# Questions for a Nanobody: Edits Against a DUF2249 Domain-Containing Protein

The target is a DUF2249 domain-containing protein from Burkholderiales.

Target sequence: MNNDIQLDVRGLPPPEPMERVLELLPQINNGEKRLRMLIDREPLPLFRILESEQFEYSIRKQPDYSYEVIIWKKA

Starting nanobody, the first lead: QVQLQESGGGSVQAGGSLKLSCAASGRTFSDLYMGWFRQAPGQDREFVATITTSGYTNYADSVKGRFTISRDNAKNTGYLQMNSLKPEDTAVYYCAASLTMTSRSTAGFDYWGQGTQVTVSS

Folding the sequences together gives this model.
């Protein structure tokens, strides 16, 4: 997607992945961009935050057993 | 390729309970996100509940506190326990599964069962 912000946090220990994604959420809050994240584990604490702040997300388990999470603002 | 078959639907009076099952074949169920969706006559298919591969659950506000989604990966089966049923819960219930899930949406689910009818009479 033309407006995707890319974030790769595979290999980073907690809490770094959460801190990195939270720093970027303000950039997608206006609904013009999506955040595409690669991460080693299902980010369950993040799902709670996204739901409470009116973001939508998709998650896909990758062939290498990491996860791709795409995050965007609910229209 | 995944094949899904729902069971456990039927008719019940308001206040009653039903437990739906979704049997999966053709791929290891533990790798899949799973959800339950429903469609009443004349309406779009709506989100009911989802469960991630690690067990994180999410529910539509209209069923929260009354319905419980669960999974038994050893049996390749997902479940929806429906308690305190209301006439408004009357619908065809669909199981969905995929390597991908989109929050609170049919989007991203590749595999669907044929549906099971749930009818709640007043």
């Amino acid at each position: 997607m033309n407006n995707d912000i890319q974030l790769d946090v595979r290999g980073l220990p907690p809490p770094e992945p959460m801190e990195r994604v939270l720093e970027l959420l303000p950039q997608i809050n206006n609904g013009e961009k999506r955040l595409r994240m690669l991460i080693d584990r299902e980010p369950l604490p993040l799902f709670r935050i996204l739901e409470s702040e009116q973001f939508e997300y998709s998650i896909r388990k990758q062939p290498d057993y990491s996860y791709e999470v795409i995050i965007w603002k609910k229209a | 390729q995944v094949q899904l078959q729902e069971s456990g639907g039927g008719s019940v009076q308001a206040g009653g309970s039903l437990k739906l099952s979704c049997a999966a074949s053709g791929r290891t169920f533990s790798d899949l996100y799973m959800g339950w969706f429903r469609q009443a006559p004349g309406q779009d298919r709506e989100f009911v509940a989802t469960i991630t591969t690690s067990g994180y659950t999410n529910y539509a506000d209209s069923v929260k506190g009354r319905f419980t989604i669960s999974r038994d990966n050893a049996k390749n089966t997902g479940y929806l326990q429906m308690n305190s049923l209301k006439p408004e819960d009357t619908a065809v219930y669909y199981c969905a599964a995929s390597l991908t899930m989109t929050s609170r949406s049919t989007a991203g689910f590749d595999y669907w069962g044929q549906g099971t009818q749930v009818t709640v009479s007043s």

Residues are numbered sequentially along each chain, and every structure and outcome below is a model's prediction, not a laboratory measurement.

## N58R

Problem: N58 sits in the binder's CDR2 and hydrogen-bonds to target E51. The variant puts a long, positively charged arginine there. Does the acid gain a better partner?

Solution: The variant is disfavored by the calculation, plainly though not drastically, and the starting design stays the lead. R58 settles on no target residue. Nearby, Y56 loses its hydrogen bond to E51 and its packing on F47, while T53 gains a hydrogen bond to target Y67. Opposite charge alone does not secure a contact; the larger side chain probably disturbs its surroundings.

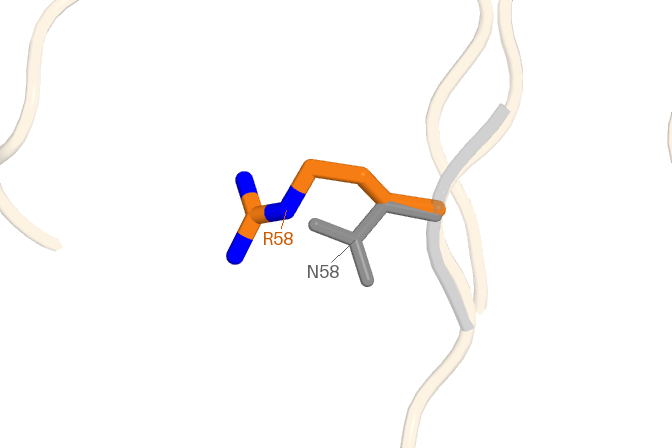
Close-up of N58R, with the old side chain gray and the new one orange; no target residue (these are blue in the close-ups) is near enough to be drawn. Only one of the repeated predictions is pictured each time, with dashes for its possible hydrogen bonds; the text follows the consensus of the predictions, so the two can differ.

## Y33E + Y56W

Problem: Y33, in CDR1, hydrogen-bonds to target E42 and packs on E42 and I59. Y56, in CDR2, packs on L44, F47, R48 and E51, and hydrogen-bonds to E51. One substitution brings in an acid, the other a larger aromatic ring. Can the surface take both?

Solution: By the score, this variant is far inferior to the current lead, which stays. The model gives no dependable placement, so new contacts cannot be read. A negative charge at 33 would probably sit poorly near E42, but the two effects cannot be separated.

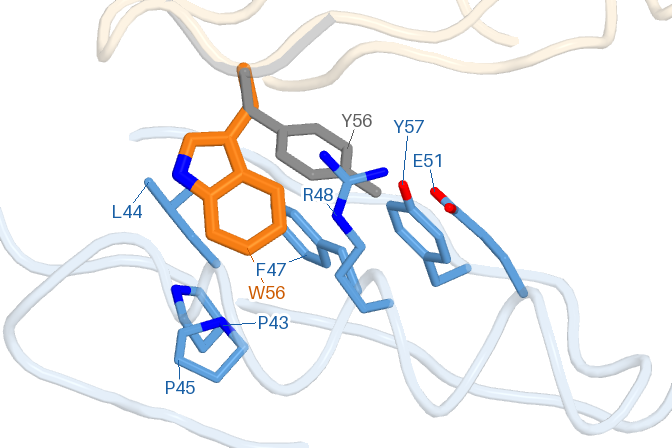
Close-up of Y56W, the variant laid onto the earlier design's pose, with target residues including L44, F47, R48 and E51.

## Y56V + S103I

Problem: The lead still has Y56 against L44, F47, R48 and E51. S103, in CDR3, pairs backbone to backbone with target Y57, packs on it, and adds a side-chain hydrogen bond to its backbone. Both become branched, greasy residues. Is hydrophobicity enough?

Solution: Strongly disfavored by the calculation, the variant is dropped. Its predicted pose is too uncertain to show what replaces the old contacts. Valine has neither tyrosine's ring nor its hydroxyl, a likely handicap at 56, yet S103I may also contribute.

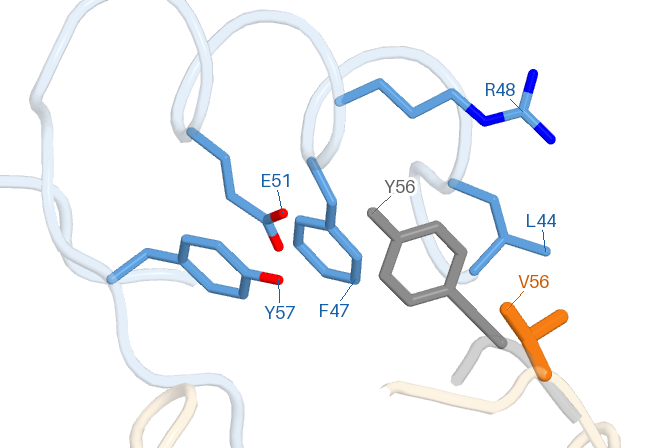
Close-up of Y56V, with target residues L44, F47, R48, E51 and Y57.

## Y56L + S103T

Problem: The same two positions change again in the unchanged lead. Leucine offers Y56's neighbors more bulk than valine, and threonine keeps a hydroxyl where S103 meets Y57. Does this gentler pair hold the interface?

Solution: The score again finds the variant far inferior, and the lead stands. No trustworthy arrangement emerges at either position. Leucine is greasy but cannot hydrogen-bond to E51 through its side chain, which may matter; the share due to S103T remains unknown.

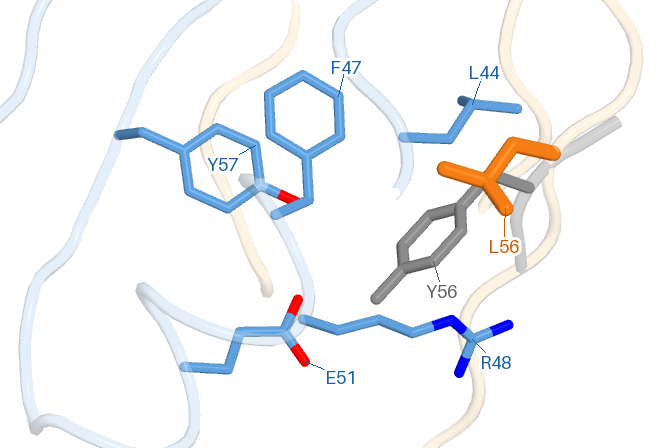
Close-up of Y56L, with target residues L44, F47, R48, E51 and Y57.

## T52Y + L99D

Problem: T52, in CDR2, hydrogen-bonds to target E42. L99, in CDR3, pairs backbone to backbone with K61. The variant places a large aromatic at 52 and an acid at 99. What does the extra reach buy?

Solution: Nothing measurable: the variant is level with the current lead by the score and is not carried forward. Y52 packs on E42, F47 and Y57 and hydrogen-bonds to Y57, while D99 keeps the backbone pairing. Elsewhere, T53 loses its backbone hydrogen bond to E42 and T100 its bond to R60, losses that may offset the gains.

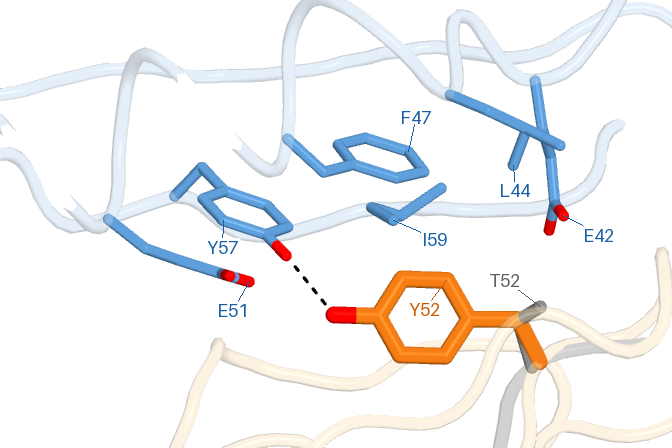
Close-up of T52Y, with target residues E42, L44, F47, E51, Y57 and I59.

## L99D + T100L

Problem: In the same lead, L99 holds K61 through its backbone, and its CDR3 neighbor T100 both hydrogen-bonds to and packs on target R60. Now 99 becomes acidic and 100 purely greasy. Does losing a polar group at 100 matter?

Solution: Neither favored nor disfavored, the variant matches the lead, which remains in place. D99 retains the backbone pairing, and L100 still packs on R60 without the hydrogen bond. The surviving contacts probably account for the small effect.

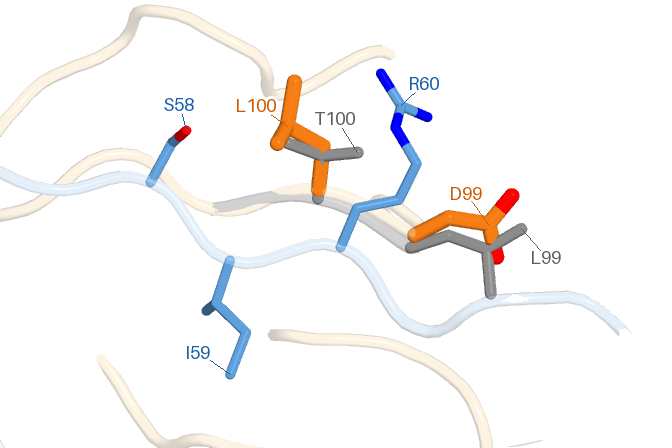
Close-up of L99D and T100L, with target residues S58, I59 and R60.

## Y56M + M101Y

Problem: Y56 keeps its place over L44, F47, R48 and E51. M101, in CDR3, pairs backbone to backbone with target I59 and packs on it. Methionine enters at 56 and tyrosine at 101. Can a flexible side chain do the ring's work?

Solution: The calculation disfavors this variant heavily, so the lead is unchanged. The interface is not predicted clearly enough to list contacts. Methionine fills space but lacks the hydroxyl and the ring, a plausible weakness, though M101Y could be at fault too.

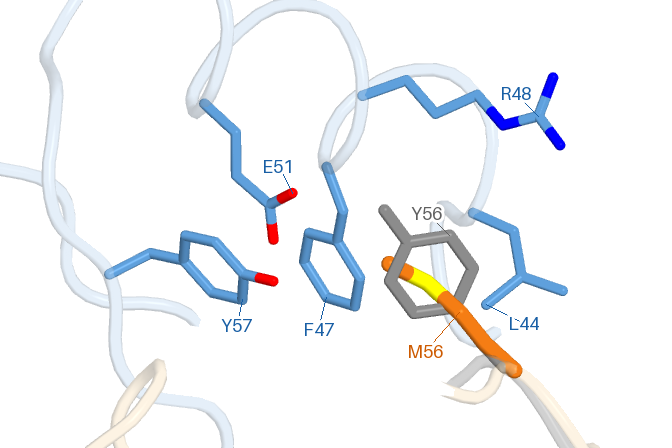
Close-up of Y56M, with target residues L44, F47, R48, E51 and Y57.

## T53N + T102Q

Problem: T53, in CDR2, hydrogen-bonds to target E42 through both backbone and side chain. T102, in CDR3, packs on W72. Both substitutions are polar and uncharged, and both are larger. Do they reach further?

Solution: The variant ties with the lead by the score and is set aside. N53 keeps only the backbone hydrogen bond to E42. Q102 stays on W72 and also packs on S58. A modest loss and a modest gain may balance.

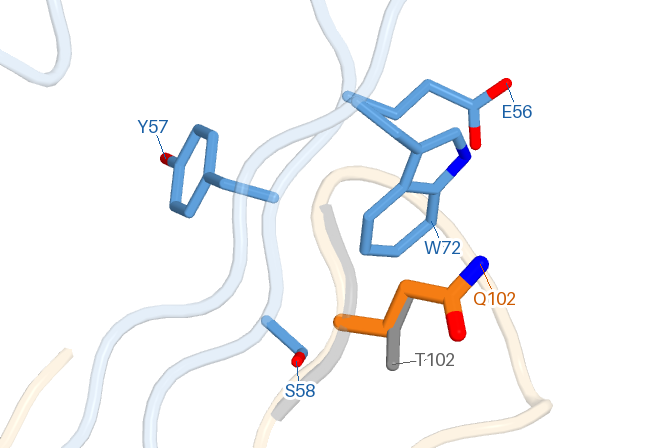
Close-up of T102Q, with target residues E56, Y57, S58 and W72.

## T52M + T57D

Problem: T52 hydrogen-bonds to target E42, whereas T57, also in CDR2, has no steady target contact. Methionine replaces the first and aspartate the second. Is a hydrogen bond worth trading for greasy surface?

Solution: This variant is favored by the calculation and becomes the current lead, carrying both substitutions. M52 packs on E42 and F47; D57 still touches nothing steadily. Several other contacts are lost, including the backbone hydrogen bonds of T53 and S54 to E42. Packing on F47 is a reasonable explanation, but the pair was not split.

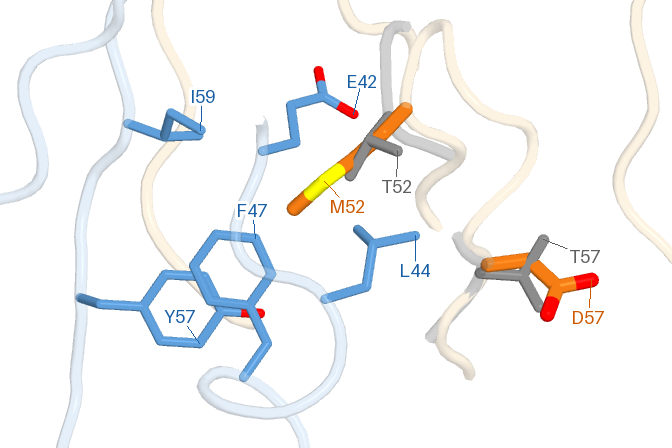
Close-up of T52M and T57D, with target residues E42, L44, F47, Y57 and I59.

## M52W + M101I

Problem: In the new lead, M52 packs on target E42 and F47, and M101 pairs backbone to backbone with I59. Tryptophan enlarges the first; isoleucine branches the second. Is more greasy bulk better still?

Solution: Far inferior by the score, the variant leaves the lead as it was. The model cannot place the new side chains reliably. Tryptophan may simply be too big for the space at 52, but M101I clouds the verdict.

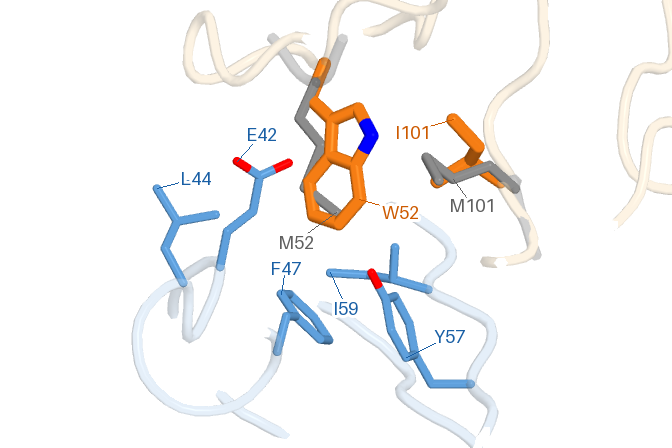
Close-up of M52W and M101I, with target residues E42, L44, F47, Y57 and I59.

## T53Q + Y56D

Problem: T53 now only grazes target E42, while Y56 packs on L44, F47 and R48 and hydrogen-bonds to E51. Glutamine lengthens 53, and aspartate puts a negative charge at 56. Can an acid work there?

Solution: The calculation disfavors the variant by a wide margin, and the lead persists. No clear set of contacts can be assigned. An acid near E51 would probably be repelled, and it loses the ring besides; T53Q's part is not isolated.

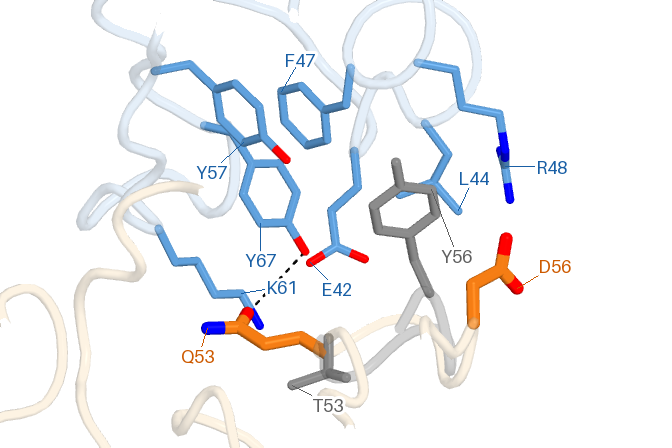
Close-up of T53Q and Y56D, with target residues including E42, L44, F47, R48 and Y67.

## Y33D + S54L

Problem: Y33 hydrogen-bonds to target E42 and packs on I59. S54, in CDR2, also hydrogen-bonds to E42. One becomes a short acid, the other a greasy leucine. What happens around E42?

Solution: The variant falls far behind the current lead, which is kept. Its pose is too doubtful to interpret. Aspartate would bring like charge toward E42, and leucine cannot offer a side-chain hydrogen bond; either or both could explain the drop.

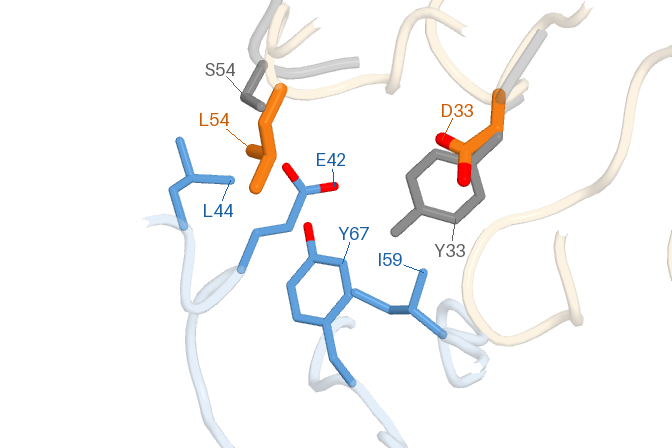
Close-up of Y33D and S54L, the variant laid onto the earlier design's pose, with target residues E42, L44, I59 and Y67.

## S54R + L99Y

Problem: S54 still hydrogen-bonds to target E42, and L99 pairs with K61 through its backbone while packing on it. Arginine offers E42 a positive charge; tyrosine offers K61 a ring. Do the larger groups strengthen these meetings?

Solution: They do not: the variant is strongly disfavored, and the lead holds. Y99 preserves both kinds of contact with K61, but R54 has only a glancing touch with E42. Arginine's size may suit this spot badly, though the paired edits leave that unproven.

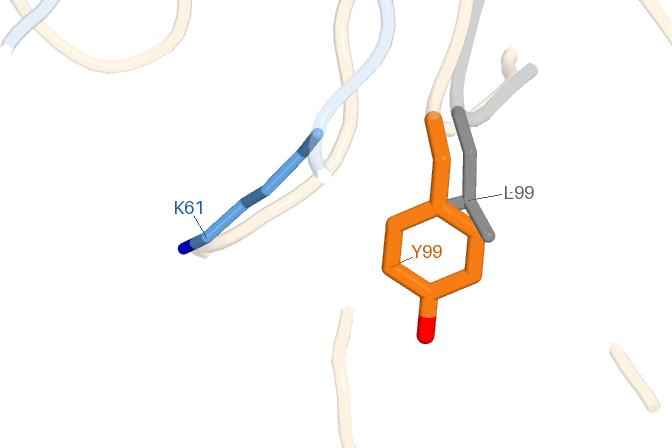
Close-up of L99Y, with target residue K61.

## Y33F + D57T

Problem: Y33 hydrogen-bonds to target E42 and packs on I59, while D57 has no steady contact. Phenylalanine removes only the hydroxyl at 33, and threonine returns to 57. Is that hydroxyl needed?

Solution: Apparently not, since the variant is superior by the score and becomes the current lead. F33 packs on I59 and Y67, and T57 makes a backbone hydrogen bond to R48. M52 adds packing on Y57, and T53 and S54 regain backbone hydrogen bonds to E42. An uncharged ring seems to suit I59 and Y67, but credit is shared with D57T.

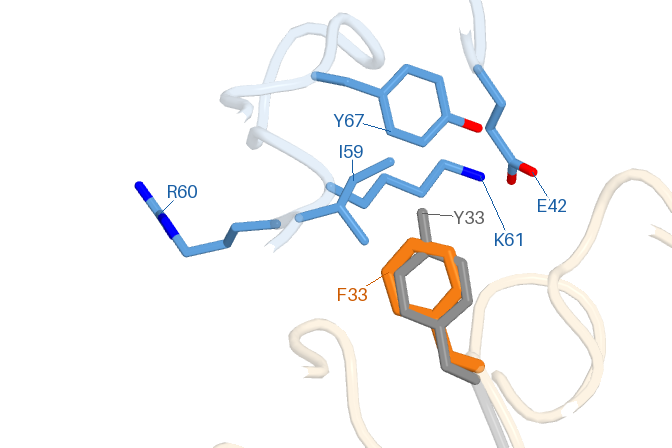
Close-up of Y33F, with target residues E42, I59, R60, K61 and Y67.

## S103V

Problem: S103 pairs with target Y57 backbone to backbone, packs on it, and hydrogen-bonds to its backbone through the side chain. Valine, the only substitution here, gives up that last bond for a greasy surface. Is the exchange worthwhile?

Solution: It is favored by the calculation, and V103 joins the lead. The backbone pairing survives, and the side chain now packs on both E56 and Y57. T53 also gains a hydrogen bond to Y67. With no other edit involved, the gain belongs to S103V, probably through the added packing.

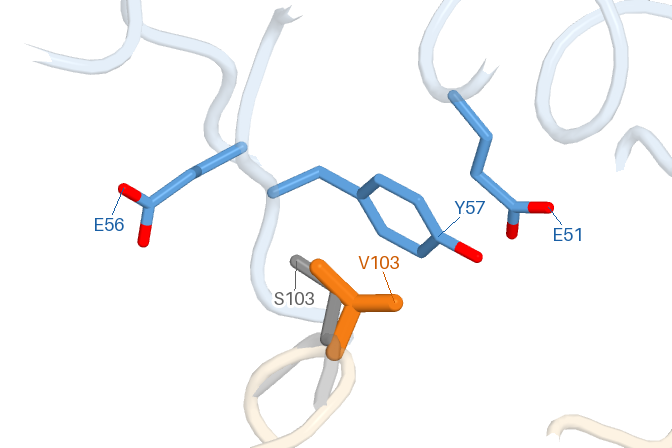
Close-up of S103V, with target residues E51, E56 and Y57.

## D31N

Problem: D31, in CDR1, forms a salt bridge with target K61. Asparagine is nearly the same size but uncharged. How much does the charge contribute?

Solution: Little, it seems: the variant is on a par with the lead, which keeps D31. N31 makes only slight contact with K61, and T53 loses its hydrogen bond to Y67. The salt bridge is probably a minor part of the predicted binding.

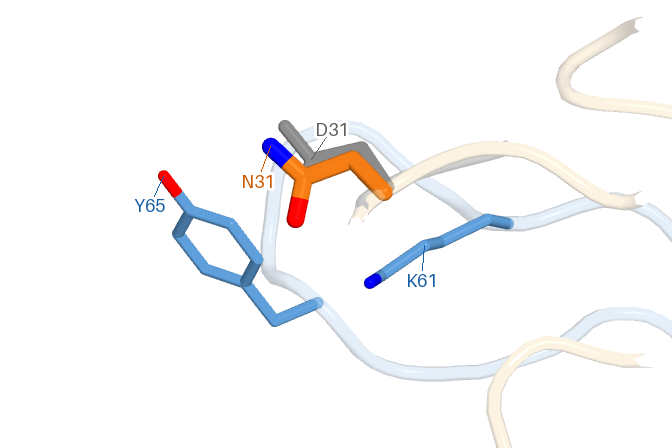
Close-up of D31N, with target residues K61 and Y65.

## T102D

Problem: T102 packs on target W72. Aspartate is similar in size but negatively charged. Will the contact tolerate a charge?

Solution: By the score the variant is far inferior, and the lead does not change. D102 packs on S58 instead and loses W72. A charged group is probably a poor match for that aromatic surface, whereas the neutral glutamine tried earlier kept the contact.

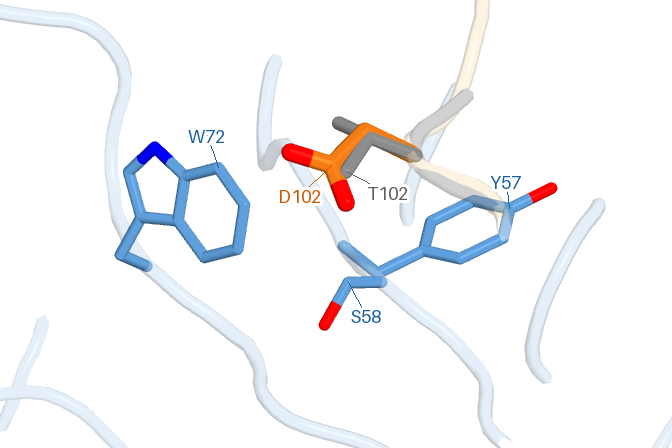
Close-up of T102D, with target residues Y57, S58 and W72.

## The final design

The best design overall is the lead set by S103V. It differs from the start by Y33F, T52M and S103V, with T57 restored, and is far superior to the start by the score.

Final sequence: QVQLQESGGGSVQAGGSLKLSCAASGRTFSDLFMGWFRQAPGQDREFVATIMTSGYTNYADSVKGRFTISRDNAKNTGYLQMNSLKPEDTAVYYCAASLTMTVRSTAGFDYWGQGTQVTVSS

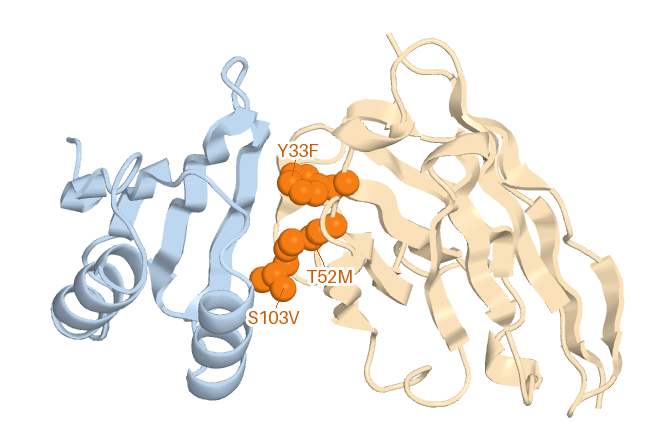
The whole final complex, with the target pale blue, the binder pale orange, and the side chains that differ from the start shown as orange spheres.

## What this target wants from a binder

The predictions favor a binder whose CDR2 covers target E42, L44, F47 and E51 while CDR3 runs along E56 to K61. Position 56 appears to want tyrosine, which combines a ring with a hydroxyl: W, V, L, M and D all accompany large losses, though always beside another edit. Position 52 suits medium-sized, greasy methionine; tyrosine is neutral there, and tryptophan is doubtful.

At 33, an uncharged aromatic ring is favored, and acids look risky near E42. Small, polar S54 is worth keeping, since leucine and arginine both appear in much poorer variants. N58 is better left as asparagine than made arginine.

In CDR3, valine at 103 is the clearest gain, while 102 should stay uncharged to rest on W72. Positions 99 and 100 look tolerant, as their backbone pairing or packing survives substitution; the poor result with L99Y came alongside S54R. M101 is best kept, though its replacements were never tested alone. The D31 salt bridge seems optional. Above all, the predictions favor fitted, mostly uncharged contacts over added bulk or charge.